Student: The target is acyl carrier protein from Phytoplasma mali: MIFQKIQEFIAEQLSIDKNNIKLESDLKEDLGIDSIDAVGLIIKIEEFFKLEVSDETLQKFKNVKDILEYIQQHVDNYDYLEKK

The starting nanobody is: EVQLVESGGGLVQPGGSLRLSCAASGFSSIRYSIIHWVRRAPGKGEELVARILVVFRETYYADSVKGRFTISADISKNTAYLQMNSLRVEDTAVYYCARLDLLRSVRTGGPFQFHWGQGTLVTVSS

Co-folded model of the target and the binder:
Amino acid sequence: MIFQKIQEFIAEQLSIDKNNIKLESDLKEDLGIDSIDAVGLIIKIEEFFKLEVSDETLQKFKNVKDILEYIQQHVDNYDYLEKK
Amino acid sequence: EVQLVESGGGLVQPGGSLRLSCAASGFSSIRYSIIHWVRRAPGKGEELVARILVVFRETYYADSVKGRFTISADISKNTAYLQMNSLRVEDTAVYYCARLDLLRSVRTGGPFQFHWGQGTLVTVSS
């Protein structure tokens, strides 16, 4: 679910086929994300997952897997609490 | 409503320095904004002087000001700055800040819209 949503946001932002987006895809070199695209993507992620991503963390995102792991770490407790 | 207020303009001799400020009012953070400094000299069109994509600190400078001007932003004060050093007579202009808020565009799906300040006059004259 989280990975598929990341694929959708990237595909929407870049107007590409979501099936070409893989965990190992490099955001800049494989997907061609520029700085404006990156801002658009981060805003979509923050609003959907109810997150705030620090400036230091943004600089560490190199590939799609980095984004997935960050989100998984920060939303696991949210799903647990909401189901109660 | 979003308002931008420029300050720091004035009269200075060639070789001098000025620091311009662009304060964004309201609750809307400049974190996801591109802040531009644009100048208009008498009888001339607009020239983009510098811009910054605030969240990434990515900057651009016109060739005419590279090495002399520095754009920066302080998110906690919701303010962008233009440090102008080694000023020349040809830098005389009204300087405007302009804000492009990427958060609003993502939320609405609409086109990018600039919000402009009223301008601050910089006069460089001996």

With each chain numbered sequentially, where do they meet?

Tutor: On a mostly helical surface, where target I36, V39, I42, I43 and L58 form a hydrophobic patch bordered by acidic E46, E47 and D55. The binder contributes R31 and Y32 from CDR1, L53, F56 and E58 from CDR2, and L102, L103, V106 and R107 from CDR3. All structures and outcomes here are computed, with nothing measured in a lab.

Student: What does I34→V + L102→I + V106→I do to the binder?

Tutor: Predicted binding is reduced. In the parent sequence, the best design so far, binder I34 grazes target I36, L102 meets target V39, and V106 meets target I43 and K44. The variant cannot be placed reliably, so shape may matter even among similar hydrophobic residues.

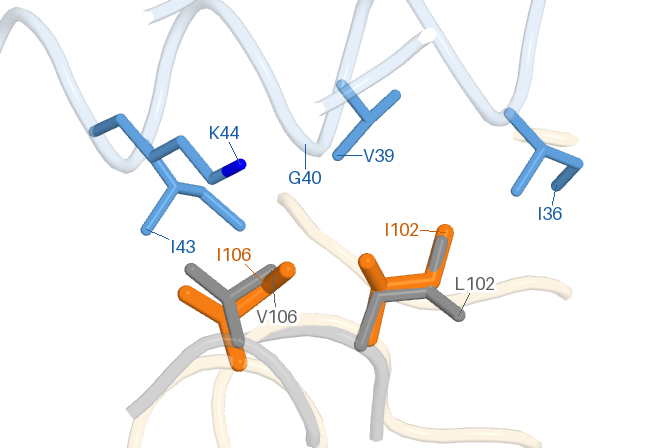
V106→I and L102→I near target V39, I43 and K44, with old side chains gray, new ones orange and target residues blue. In every panel, a dashed line is a polar contact in that particular model; the text follows the consensus of the predictions, so the two can differ.

Student: What about F56→L?

Tutor: It ranks higher and becomes the parent sequence. Leucine keeps the ring's contacts with target S35 and V39 and trades target A38 and L58 for I42. Binder V55 now reaches target V39 and I42, and binder R57 meets target D55, although that aspartate's salt bridge to binder R31 goes. The smaller side chain may let CDR2 settle closer.

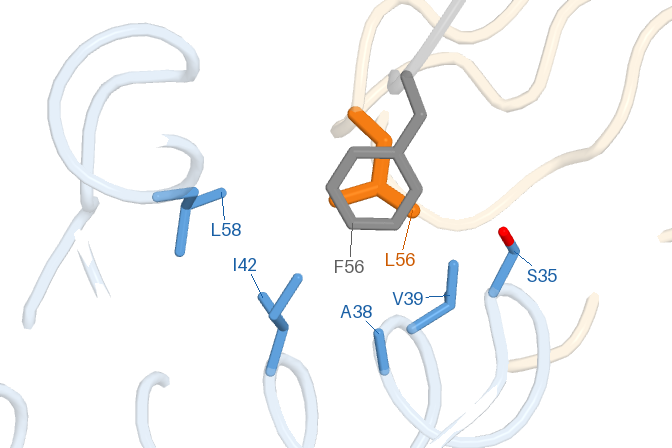
F56→L beside target S35, A38, V39, I42 and L58.

Student: And Y32→L, in CDR1?

Tutor: That scores far below the parent sequence. Leucine still touches target I43 but cannot make tyrosine's hydrogen bond to target E46, and binder V55 and L56 lose target I42. Tyrosine probably suits this border because it offers both a ring and a hydroxyl.

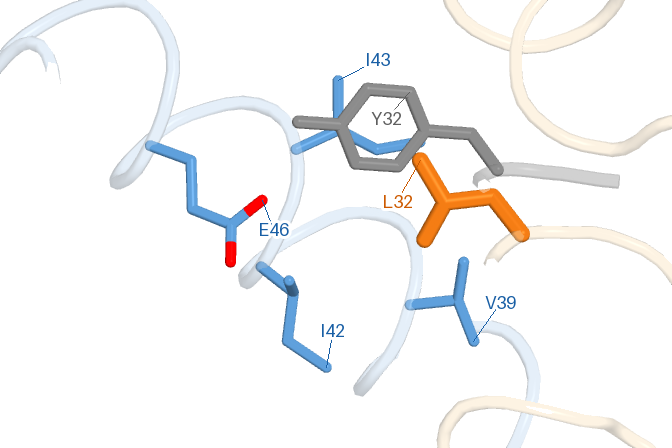
Y32→L with target I43 and E46.

Student: How does V55→Y fare in CDR2?

Tutor: Predicted binding is essentially unchanged, so valine stays. Tyrosine reaches target D55 and L58 and hydrogen-bonds to the backbone of target V53 and S54. However, binder positions 55 and 56 lose target I42, and binder R31 loses its salt bridge to target E46. The gains and losses may cancel.

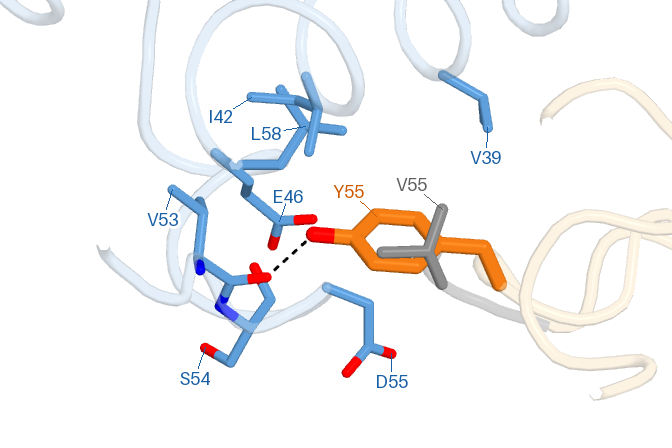
V55→Y among target V39, I42, V53, S54, D55 and L58.

Student: What happens with L56→V + R107→E?

Tutor: The predicted effect is strongly negative, and no dependable arrangement emerges. Glutamate puts a negative charge where binder R107 pairs with target E47, while valine shortens a side chain lying against target S35, V39 and I42. Repulsion is plausible, but either substitution could be responsible.

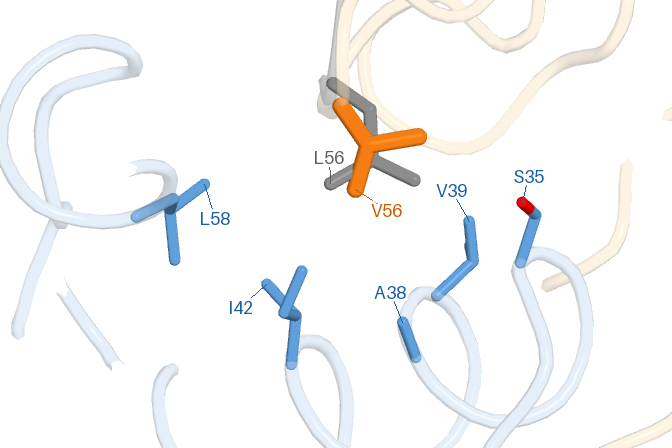
L56→V near target S35, V39 and I42.

Student: What does Y32→K give?

Tutor: It ranks far lower, with the complex too uncertain to read. Lysine could in principle pair with target E46, but lacks the ring that rests on target I43. Together with the leucine result, this suggests that neither charge nor hydrophobicity alone replaces tyrosine.

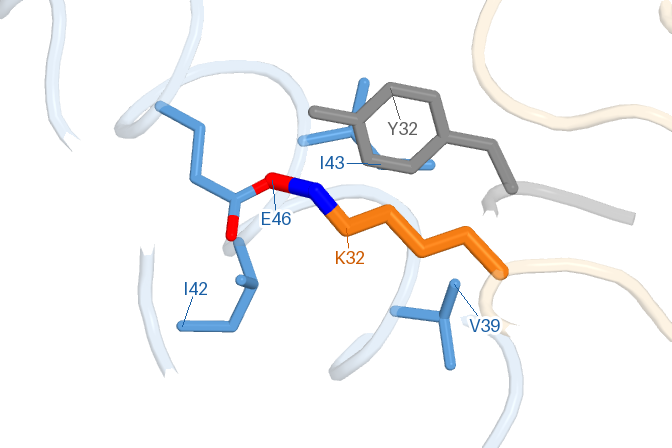
Y32→K beside target I43 and E46.

Student: And L56→I + V106→L?

Tutor: The pair is predicted to destabilize the complex. Binder I56 keeps only target S35, losing V39 and I42, while binder L106 holds target I43 and swaps K44 for V39. Branching next to the backbone may fit position 56 poorly, though that is not isolated here.

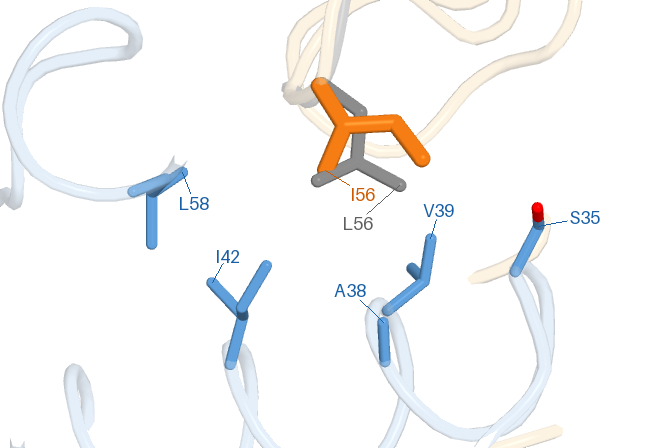
L56→I with target S35, V39 and I42.

Student: How about V55→L + R107→G?

Tutor: This design scores below the parent sequence. Leucine adds target L58 to valine's contacts, but glycine gives up the salt bridge to target E47, and binder V106 slips off target I43. Losing the charge pair or loosening CDR3 may outweigh the added packing.

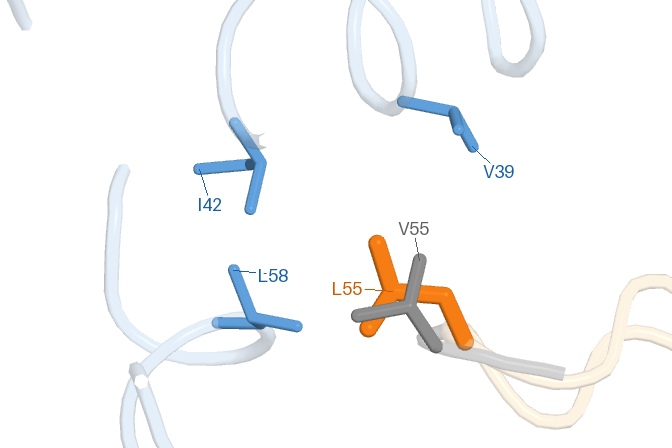
V55→L near target V39, I42 and L58.

Student: What comes of R57→Y + F114→Y?

Tutor: Predicted binding is improved, and both are carried forward. In CDR2, Y57 lies against target D55, as arginine does. Binder L56 exchanges target V39 for L58 and gains a backbone hydrogen bond to target Q59, while binder F112 reaches target I36. Position 114 in CDR3 has no lasting target contact either way, so 57 seems the likelier contributor.

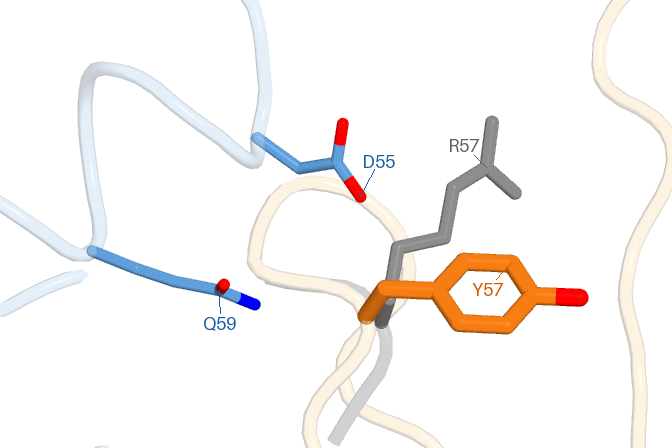
R57→Y beside target D55 and Q59.

Student: And S28→T + L53→V + V106→F?

Tutor: The trio is predicted to stabilize the complex and joins the parent sequence. Binder position 106 moves from target I43 and K44 to I36 and G40, where glycine's lack of a side chain may leave room for a ring. Binder Y32 regains target V39, and binder L103 regains target I43. The shortened binder V53 only brushes target S35 and V39, and T28 in CDR1 makes no persistent contact. The credit cannot be divided among the three.

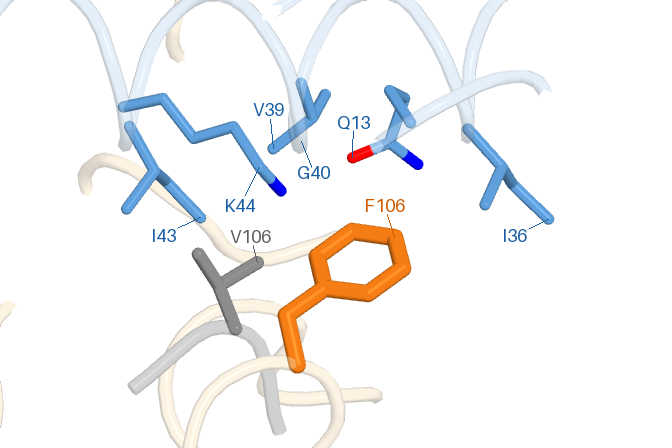
V106→F among target I36, G40, I43 and K44.

Student: What does R107→L do alone?

Tutor: Predicted binding is greatly reduced. The salt bridge to target E47 disappears, and leucine only skims target I43. Since the designs with glutamate or glycine here also rank lower, the positive charge probably matters.

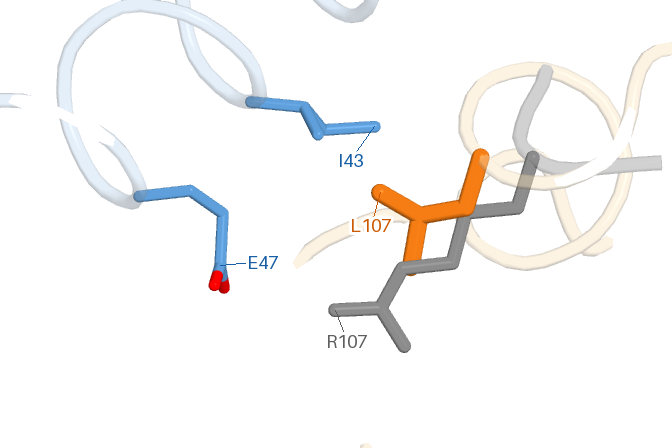
R107→L with target I43 and E47.

Student: How does R31→T + F112→M compare?

Tutor: It ranks far lower. Binder R31 forms a salt bridge with target E46 and a hydrogen bond to the backbone of target V53, and threonine keeps neither. Methionine preserves the CDR3 contact with target I36, so arginine's loss is the likelier cause.

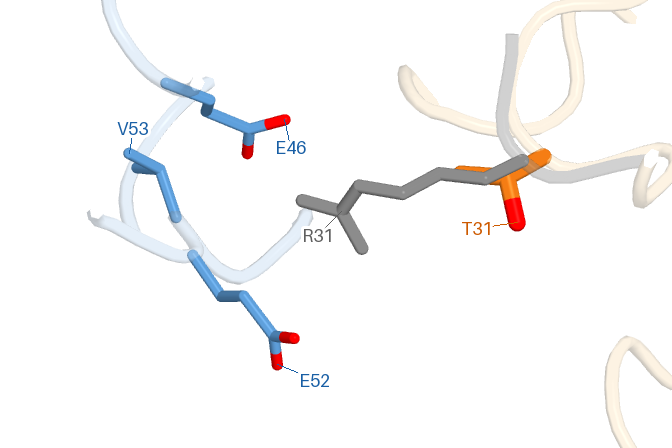
R31→T near target E46, E52 and V53.

Student: What about the reversal Y57→R?

Tutor: Its predicted effect is negative, which supports a role for tyrosine in the earlier gain. Arginine still lies against target D55 and even adds a salt bridge to it, so the contacts do not explain the drop.

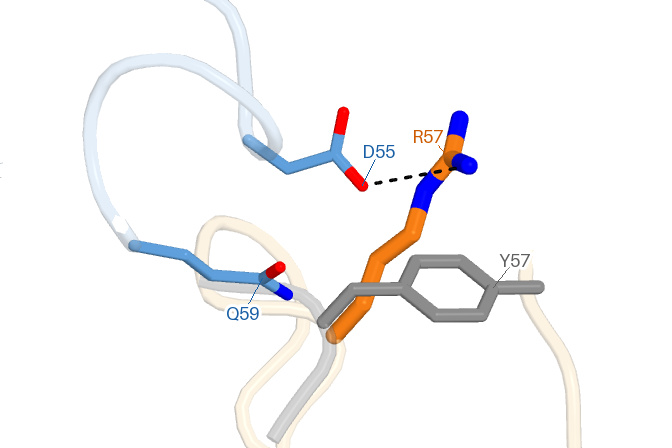
Y57→R beside target D55 and Q59.

Student: And E58→S + L103→F?

Tutor: That scores far below the parent sequence and yields no trustworthy structure. Serine may be too short to keep binder E58's hydrogen bond to target S35, or phenylalanine too bulky for leucine's place against target I43.

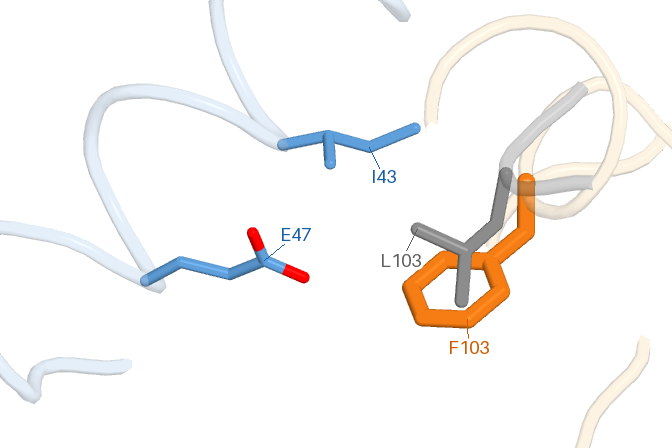
L103→F with target I43 and E47.

Student: What follows from L102→M?

Tutor: Predicted binding is reduced. Methionine touches target I36 and V39 just as leucine does, but binder F106 shifts from target I36 and G40 to I43 and K44, and binder Y32 loses target V39. Leucine's shape may help position the surrounding side chains.

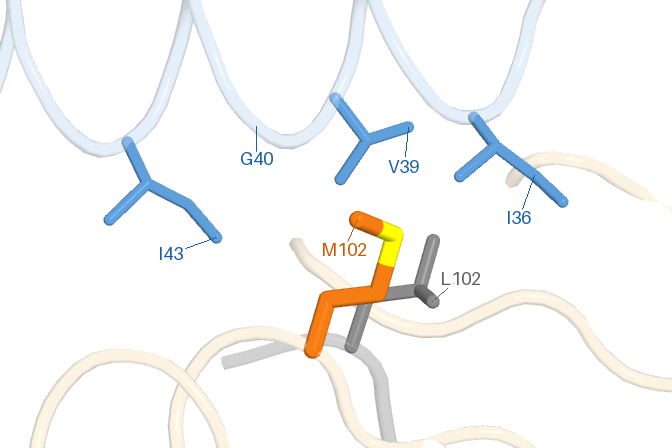
L102→M among target I36, V39, G40 and I43.

Student: How does L56→I + L102→D + L103→I do?

Tutor: It is predicted to destabilize the complex severely, leaving no reliable contacts to inspect. The three leucines cover target I36, V39, I42, I43 and L58 between them. Burying aspartate's charge there is probably costly, though either isoleucine could contribute.

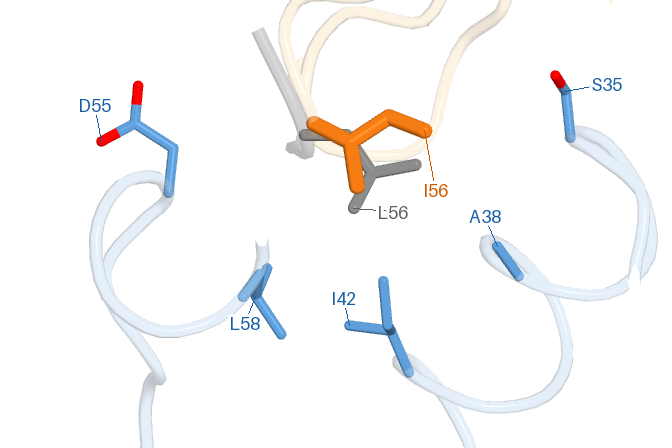
L56→I near target I42 and L58.

Student: What about R31→N + V55→I?

Tutor: The design ranks far lower, and its placement is uncertain. Asparagine lacks arginine's charge and reach toward target E46 and V53, while isoleucine adds bulk against target V39 and I42. Their effects cannot be separated.

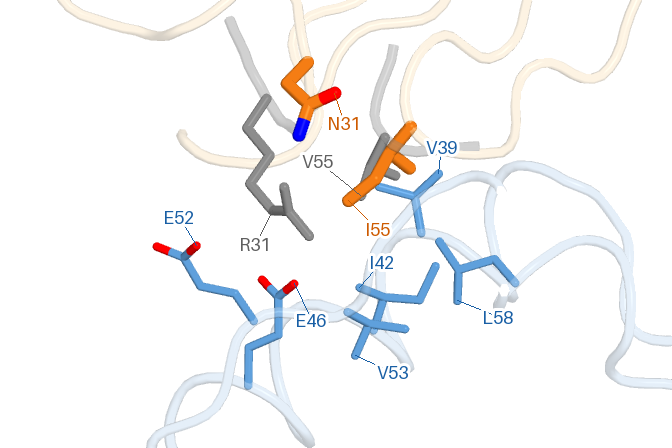
V55→I and R31→N with target V39, I42, E46 and V53.

Student: And R31→H by itself?

Tutor: Predicted binding is sharply reduced, again without a credible complex. Histidine is shorter and mostly neutral, so it probably cannot link target E46 to the backbone of target V53. That reading fits the threonine and asparagine designs too.

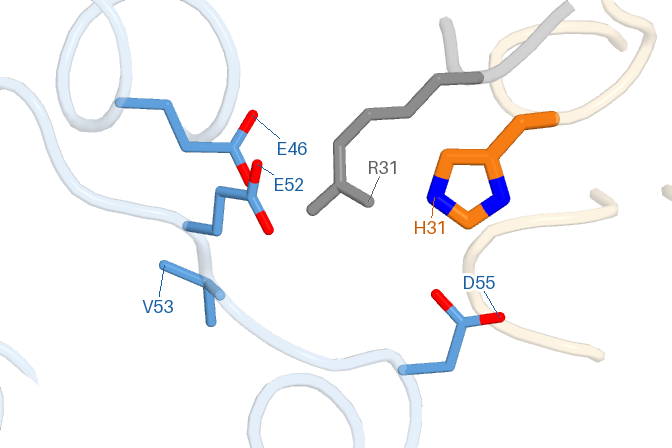
R31→H beside target E46, E52, V53 and D55.

Student: Which design is best overall?

Tutor: The one carrying S28→T + L53→V + F56→L + R57→Y + V106→F + F114→Y. It scores far above the start and has a confidently predicted interface. Its sequence is: EVQLVESGGGLVQPGGSLRLSCAASGFTSIRYSIIHWVRRAPGKGEELVARIVVVLYETYYADSVKGRFTISADISKNTAYLQMNSLRVEDTAVYYCARLDLLRSFRTGGPFQYHWGQGTLVTVSS

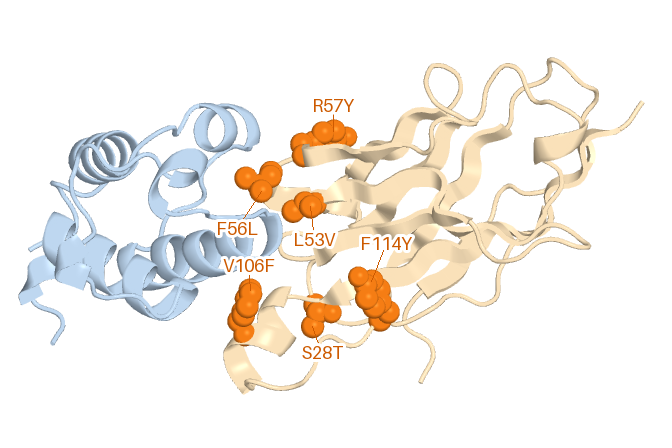
The whole final complex, with the target pale blue, the binder pale orange and side chains that differ from the start as orange spheres.

Student: So what does this target want from a binder?

Tutor: The predictions favor a closely fitted hydrophobic center. In CDR2, that means V55 on target V39 and I42, and L56 on target I42 and L58. In CDR3, L102, L103, F106 and F112 together cover target I36, V39, G40 and I43.

Around the rim, they favor arginines at binder 31 and 107 for target E46 and E47, and tyrosines at binder 32 and 57 for target E46 and D55. Binder E58 retains its hydrogen bond to target S35.

They argue against replacing those arginines or tyrosines, or reshaping binder L102. Less certainly, since the evidence comes from combined substitutions, they disfavor valine or isoleucine at binder 56 and a charge within the hydrophobic center.